A tyrosine on a strand of the target, a GFA family protein from Pseudomonadota, offers a binder both an aromatic ring to lean against and a hydroxyl for hydrogen bonding. The binder here is a nanobody. All the structures and outcomes that follow are computed predictions, and none has been tested by experiment.

Target sequence: MRYMGGCHCGNIEIEIDGELTAALSCNCSICSKKGALLWAVPHDRLKVRAVEEPARYLFNNHVIVHRFCAKCGMHPYGEDAAEQPGRSAYVNIRCLEEVDLASVPRVEFDGRSIL

Starting nanobody: QVQLVESGGGSVQAGGSLRLSCAASGRTSIPFNMAWFRQAPGKERENVAVIRLFDGSTYYAESVKGRFTISRDNAKNTVYLQMNSLKPEDTAVYYCAARLPPFGPITLEDKYDYWGQGTQVTVSS

In silico complex, binder last:
């Protein structure tokens, strides 16, 4: 199935091909603040178009690059910083169109204890 | 916690096939990824295959692509590695591994939290 989404102002548009069966709910310091529900996909299944390059934020050993719109502040996706085999993208499903969030099972992950 | 038990290893002639199984048990959350790694004598442990349990997507090391298939049986909480067209260089101890968080490249062994004890695969020429 193909999903479309992006930020609020239209600067960042995303397209994902895959099956959305569950989302990660993480309590780590950044996830708890932005309230993201994450869908991990192979990086090549995520296509991104943007008028202005999505802003980037890294913290905590710089494993994940958090991508956000500098204009409207929305965080449509993140991606592994390392560009090597097995690279993943992490889609914030709150930014996807026509997704009934209540119907998506959530897997709780204690990132505070592990990360 | 997740406990992983491998089975199905053994000896086989080159060109033959084996199927490894990794049974997962425990009262923890379902892992996001399960993988097979292998370690040949005198070599570092390397990733062989990964399956993402959410969407079933897979990854294979170049050395095994087209010959090995990773698959899952959710009803049995079991992941399989079907190994066809085996070569002597496939001889190794094969480990099943699992990780709870999906963060970071799926091929890196330091991202895997749970490991089985390993099962020996020997391929004779």

Residues are numbered sequentially along each chain, without an antibody numbering scheme. The tyrosine is target Tyr90, and the nanobody's CDR3 loop meets it with the ring of Phe103 and the backbone of Pro102 and Gly104. Binder residues 105 to 108 then follow the target loop around Gln84, Pro85 and Gly86, while CDR2 reaches target Thr21, Pro42 and Ser88. Each variant is made from the running best, initially this starting design, and its substitutions carry forward only if it ranks higher.

Problem: What happens when D55A and Y59V shorten two side chains in CDR2?

Solution: The variant ranks far lower. Binder Tyr59 had rested against target Pro85, while Asp55 only grazed target Glu19. Losing the ring against the proline is a plausible cost, but the variant cannot be placed reliably on the target, and neither substitution is isolated.

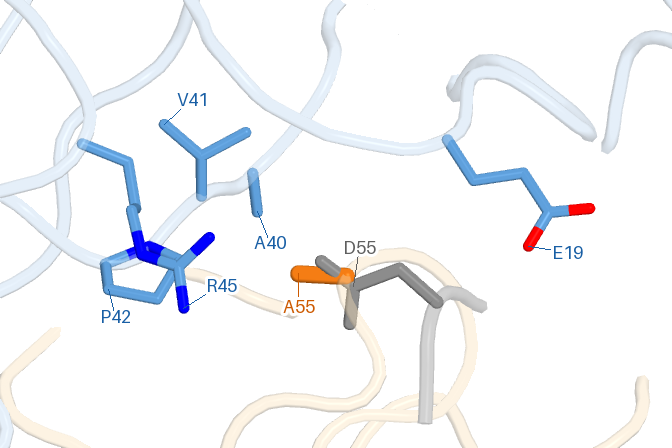
D55A is shown near target Glu19, Pro42 and Arg45, with the old side chain gray, the new one orange and the target's residues blue. Dashes in these pictures mark polar contacts in a single prediction; the description keeps to bonds found in a majority of the models.

Problem: How does P101S, exchanging a CDR3 proline for serine, fare?

Solution: It ranks higher and becomes the running best. Proline and serine both lie against target Phe109, so that contact does not explain the gain. Serine permits more backbone conformations and may let the loop settle more comfortably.

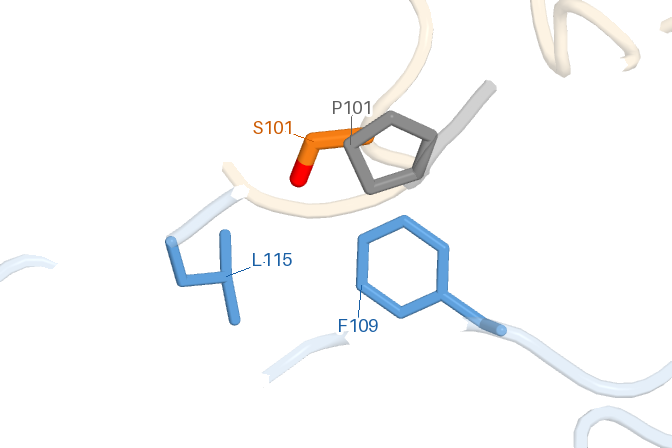
P101S is shown beside target Phe109 and Leu115.

Problem: What follows from F54L in CDR2 together with P102A in CDR3?

Solution: The pair ranks lower. Binder Leu54 keeps the backbone hydrogen bond to target Thr21 but loses target Val107. Binder Ala102 still meets target Leu24, without the proline's contact with Phe109 or its backbone hydrogen bond to Tyr90. The proline may hold the backbone in position for that bond, though either substitution could contribute.

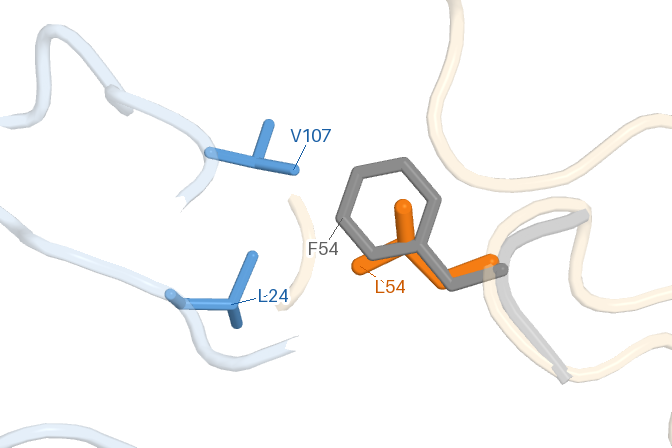
F54L is shown with target Leu24 and Val107.

Problem: Where does a variant with two more polar CDR3 residues, P105K and L108N, land?

Solution: It ranks far lower, with no dependable model of the complex. Binder Pro105 had sat against target Asp80 and Gln84, and binder Leu108 against the same glutamine. Lysine might seem a natural partner for the aspartate, but the proline's shape or the leucine's nonpolar surface may matter more.

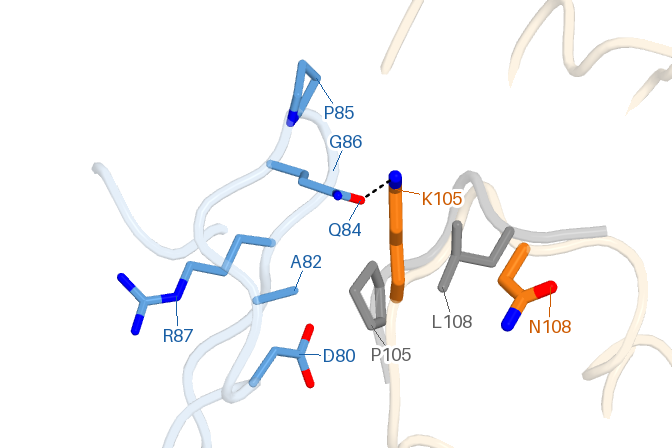
P105K and L108N are shown with target Asp80, Gln84 and Pro85.

Problem: What comes of changing all three CDRs at once, with F32Q, F54L and F103Y?

Solution: This variant ranks higher, and all three substitutions join the running best. Binder Gln32 only brushes target Leu24 and Val107, where phenylalanine had pressed against Leu24 and Phe109. Binder Leu54 this time retains target Val107 and adds Ala22 and Ala23. Binder Tyr103 stays in the pocket of target Leu38, Ile64, Tyr90, Phe109 and Leu115, trading Leu24 for Cys26. Elsewhere, binder Asp55 gains a hydrogen bond to target Trp39. CDR2 may be better seated, but no single substitution can take the credit.

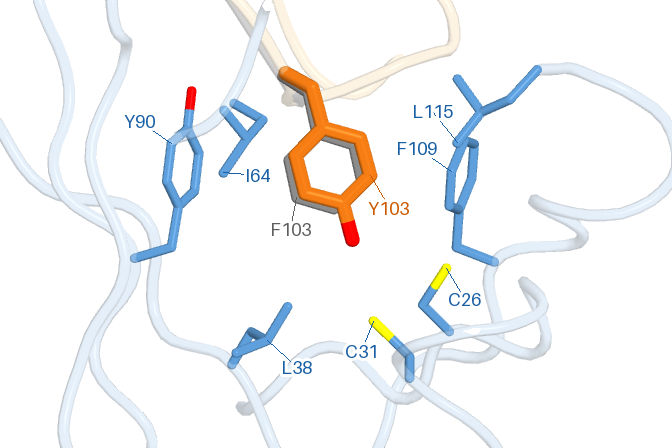
F103Y is shown among target Cys26, Leu38, Ile64, Tyr90 and Phe109.

Problem: How does the design respond to Q32F in CDR1 and G104F in CDR3?

Solution: It ranks lower, although both rings find partners. Binder Phe32 meets target Leu24, Val107 and Phe109. Binder Phe104 reaches target Val63 and Leu115 while keeping the glycine's backbone hydrogen bonds to Asp80 and Tyr90. However, binder Leu54 leaves target Ala22 and Ala23, and binder Leu100 leaves target Ile114, suggesting that the added bulk shifts the fit elsewhere.

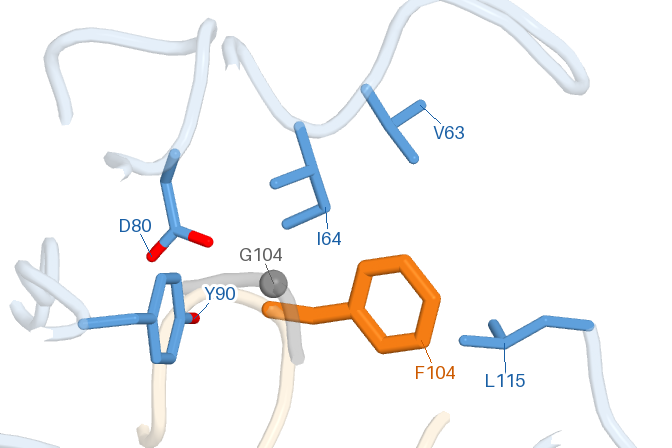
G104F is shown with target Val63, Asp80, Tyr90 and Leu115.

Problem: Do S101N and G104T, both in CDR3, change the ranking?

Solution: The variant ranks about level, so the running best stays. Binder Asn101 settles against target Leu115, which serine only skimmed, and binder Thr104 adds target Val63 with its backbone bonds intact. These gains may be offset as binder Pro102 loses its hydrogen bond to target Tyr90 and binder Tyr103 loses target Phe109.

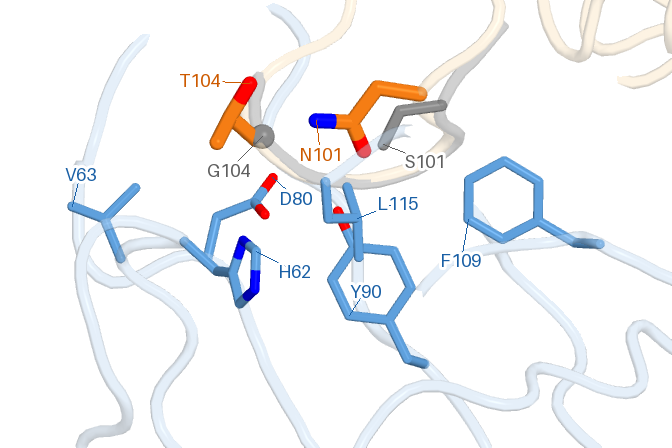
G104T and S101N are shown near target Val63, Asp80, Tyr90 and Leu115.

Problem: What is the effect of two new aromatic rings in CDR3, from L100Y and P105H?

Solution: The result ranks far lower. Binder position 100 moves from target Ile114 to Phe109. Binder His105 keeps the proline's partners and adds hydrogen bonds to target Gln84 and the Pro85 backbone. In CDR2, Asp55 exchanges its bond to target Trp39 for a salt bridge with Arg45, and binder Leu54 loses target Ala23 and Val107. The new polar contacts apparently fail to repay the rearrangement.

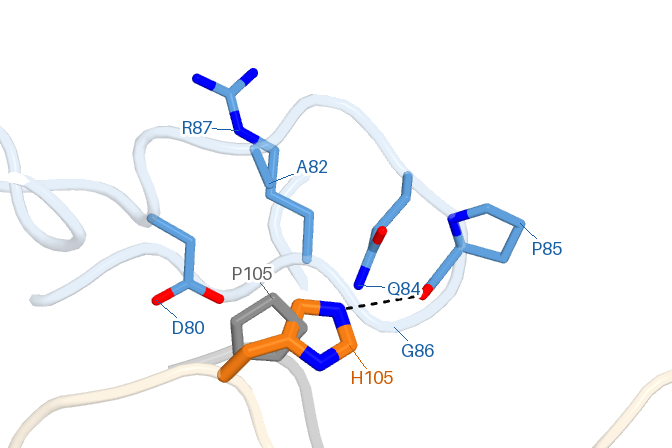
P105H is shown with target Asp80, Gln84, Pro85 and Gly86.

Problem: What does I106Y in CDR3 do on its own?

Solution: It ranks lower. Like isoleucine, binder Tyr106 lies against target Gly86 and shares a hydrogen bond with it, backbone to backbone. The losses appear in CDR2, where Arg52, Asp55 and Tyr59 part from target Pro42, Trp39 and Gly86, respectively. The larger ring may nudge that neighboring loop out of place.

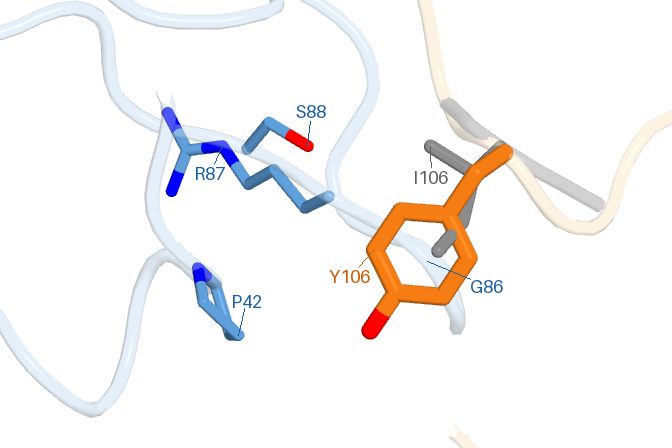
I106Y is shown near target Pro42, Gly86 and Ser88.

Problem: How do L100W and P105H fare together in CDR3?

Solution: They rank far lower. Binder Trp100 gives up the leucine's contact with target Ile114 and scarcely reaches Phe109. Binder His105 again bonds to target Gln84 and Pro85, but loses Asp80. Both histidine variants also replace binder Leu100, so the costs at the two positions cannot be separated.

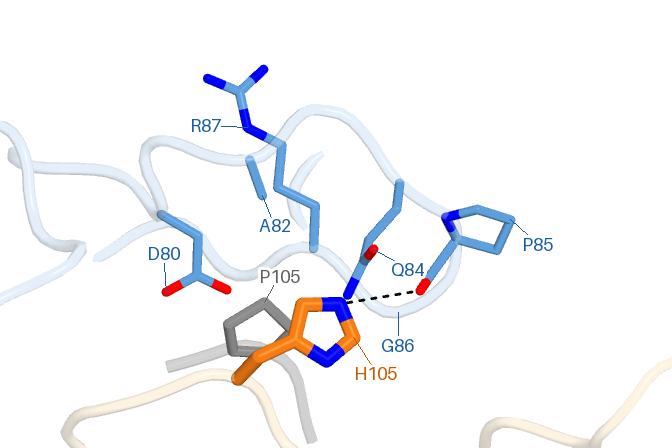
P105H is shown beside target Asp80, Gln84 and Pro85.

Problem: What happens with R52L in CDR2 and S101H in CDR3?

Solution: The variant ranks far lower, and its position on the target is uncertain. Binder Arg52 had stretched along target Ala40, Val41 and Pro42 and hydrogen bonded to Ser88, whereas binder Ser101 made only glancing contacts. Leucine lacks arginine's reach and polar tip, a likely cost, although histidine could also crowd CDR3.

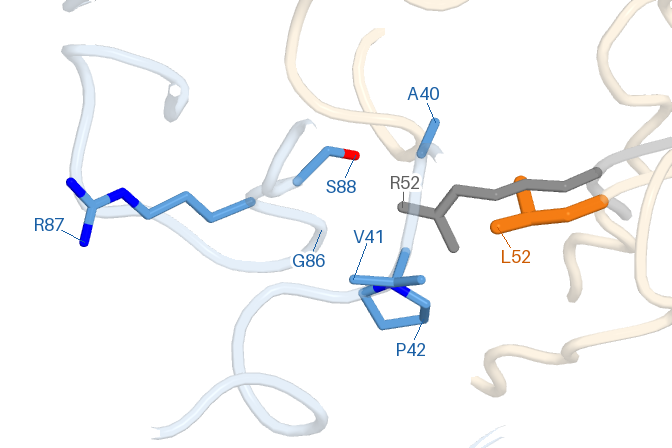
R52L is shown with target Ala40, Val41, Pro42 and Ser88.

Problem: Where does L54F in CDR2, combined with G104L in CDR3, leave the design?

Solution: The combination ranks lower. Binder Phe54 holds target Thr21, Ala22 and Val107 but drops Ala23. Binder Leu104 keeps the backbone bonds and adds target Val63, while binder Leu100, Thr107 and Leu108 lose packing against target Ile114, Pro85 and Gln84. As with G104F, a large side chain here may displace other parts of CDR3, though neither variant isolates that effect.

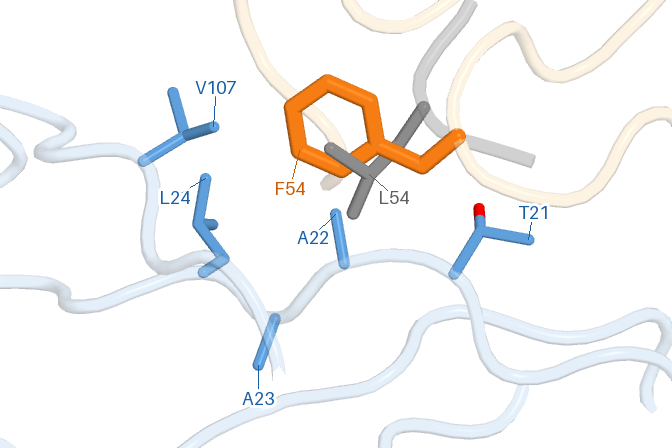
L54F is shown near target Thr21, Ala22, Ala23 and Val107.

Problem: What results from S57F in CDR2 with S101A and Y103S in CDR3?

Solution: This set ranks far lower and yields no trustworthy arrangement of the two proteins. Binder Ser57 and Ser101 had touched the target only lightly, but Tyr103 had filled its hydrophobic pocket. Serine is too small and polar to do the same, which is probably the main loss among the three.

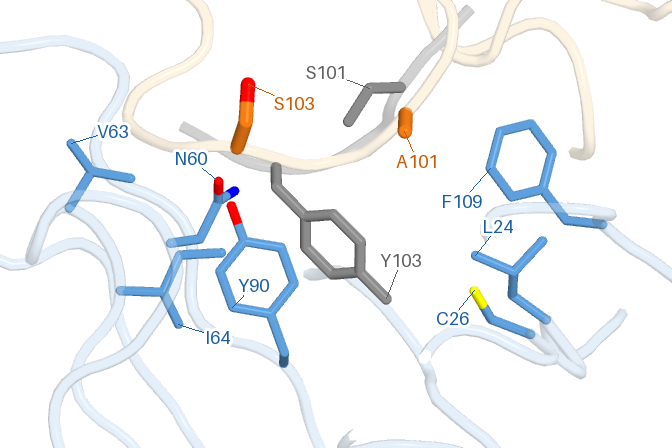
Y103S and S101A are shown with target Cys26, Ile64, Tyr90 and Phe109.

Problem: How do two long, flexible side chains, from Y103M and P105K, suit CDR3?

Solution: The variant ranks far lower, and the complex is too uncertain to show new contacts. Methionine is hydrophobic but lacks the flat ring that lay among target Leu38, Ile64 and Tyr90. Lysine again removes the proline beside target Asp80 and Gln84, so methionine cannot be judged alone.

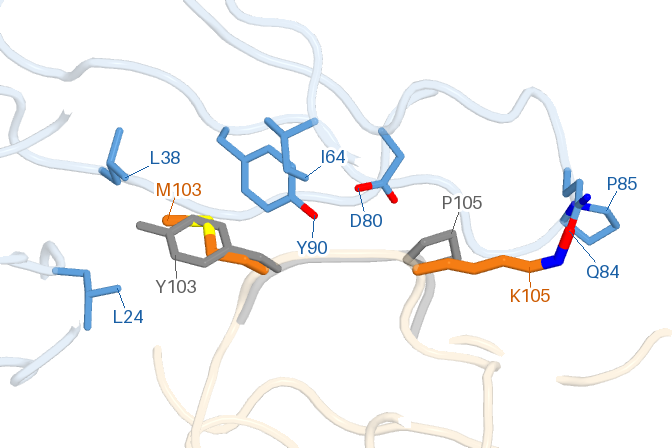
Y103M and P105K are shown with target Leu38, Ile64, Asp80, Gln84 and Tyr90.

Problem: What follows from D55Q in CDR2 and Y103F in CDR3?

Solution: The pair ranks higher and enters the running best. Where binder Asp55 bonded only to target Trp39, Gln55 keeps that bond, lies against the tryptophan, and hydrogen bonds to target Thr21 and the Ala22 backbone. Binder Phe103 keeps the pocket apart from target Cys26. Glutamine's longer reach and its ability to donate as well as accept hydrogen bonds could explain the gain, though removing the tyrosine hydroxyl may also help.

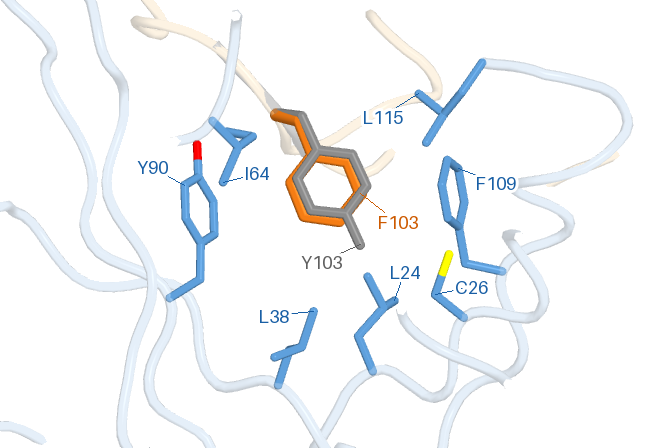
Y103F is shown among target Cys26, Leu38, Ile64, Tyr90 and Leu115.

Problem: How does Y59R in CDR2 fare alongside P105M in CDR3?

Solution: The variant ranks far lower, with no reliable placement. Binder Tyr59 had covered target Pro85 and Gly86, and binder Pro105 had met target Asp80, Ala82 and Gln84. Replacing both rings with flexible chains may remove support from the same target loop.

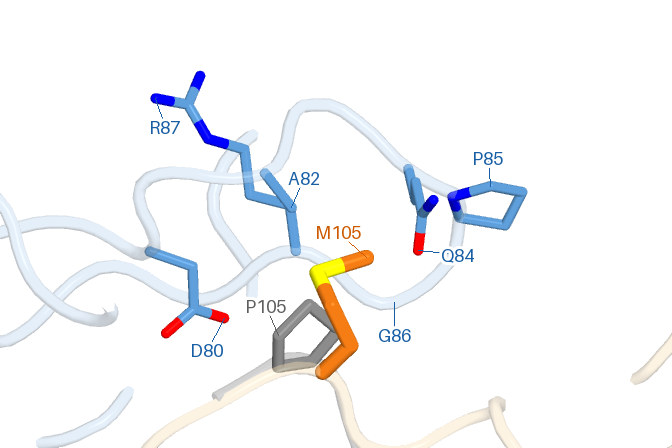
P105M is shown near target Asp80, Ala82 and Gln84.

Problem: What do F103Y and I106E do to CDR3?

Solution: Together they rank far lower. Binder Tyr103 regains target Cys26, and binder Glu106 keeps the backbone bond to target Gly86 while trading packing there for a hydrogen bond to Ser88. Binder Arg52 and Pro105 lose target Pro42 and Ala82. Since tyrosine served in an earlier running best, suspicion falls on glutamate, whose charge may be costly to shield from water.

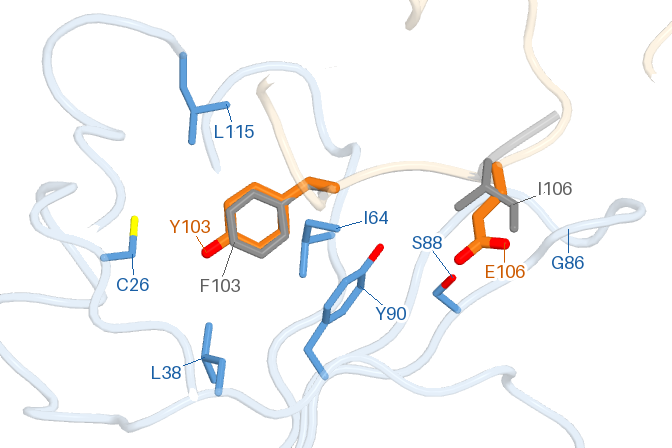
F103Y and I106E are shown with target Cys26, Gly86, Ser88 and Tyr90.

Problem: What happens when L54W alone puts a tryptophan into CDR2?

Solution: It ranks about the same and is not kept. Binder Trp54 retains target Val107 and spreads over Ala23, Leu24, Leu38, Trp39 and Ala40, giving up the leucine's contacts with Thr21 and Ala22. Binder Arg52 and Ser57 meanwhile leave target Pro42, and binder Tyr59 leaves target Pro85. Gains in one part of CDR2 seem to cancel losses in another.

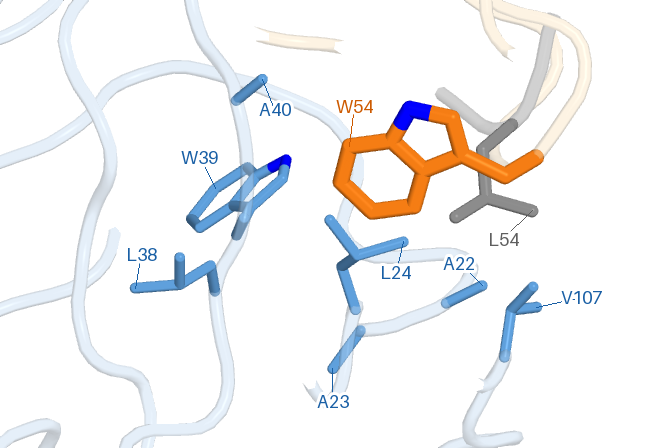
L54W is shown with target Ala23, Leu24, Leu38, Trp39 and Val107.

The overall best design carries F32Q, F54L, D55Q and P101S, with position 103 back at phenylalanine. It ranks far higher than the start, and its interface is predicted with confidence.

Final nanobody: QVQLVESGGGSVQAGGSLRLSCAASGRTSIPQNMAWFRQAPGKERENVAVIRLLQGSTYYAESVKGRFTISRDNAKNTVYLQMNSLKPEDTAVYYCAARLSPFGPITLEDKYDYWGQGTQVTVSS

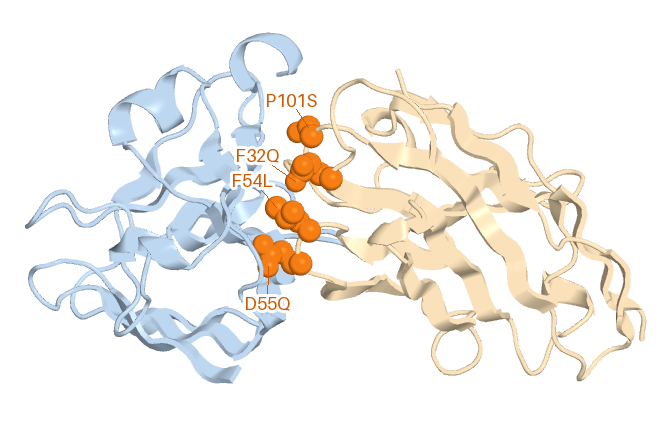
The whole final complex is shown with the target pale blue, the binder pale orange and the side chains that differ from the start as orange spheres.

Against this target, the predictions favor a CDR3 with phenylalanine or tyrosine at 103, filling the pocket of target Leu38, Ile64, Tyr90, Phe109 and Leu115. On either side, binder Pro102 and Gly104 present their backbone to target Tyr90, and the glycine also bonds to target Asp80. Binder Pro105, Ile106, Thr107 and Leu108 follow the target loop around Gln84 to Gly86, while binder Leu100 covers target Ile114. Serine is preferred to proline at binder position 101.

In CDR2, they favor Arg52 reaching target Ser88, a neutral glutamine at 55 beside target Thr21 and Trp39, and the ring of binder Tyr59 against target Pro85. Position 54 suits a hydrophobic side chain, with leucine doing about as well as tryptophan, and CDR1 can do without an aromatic ring at 32.

The predictions disfavor variants that replace binder Pro105, remove the ring at 103 or 59, lose Arg52, put a large side chain at 104 or an aromatic one at 100, or bring tyrosine or glutamate to 106. Most of that evidence comes from combined substitutions, so blame for any one position is an inference. A new contact is best judged by whether the rest of the modelled interface stays in place.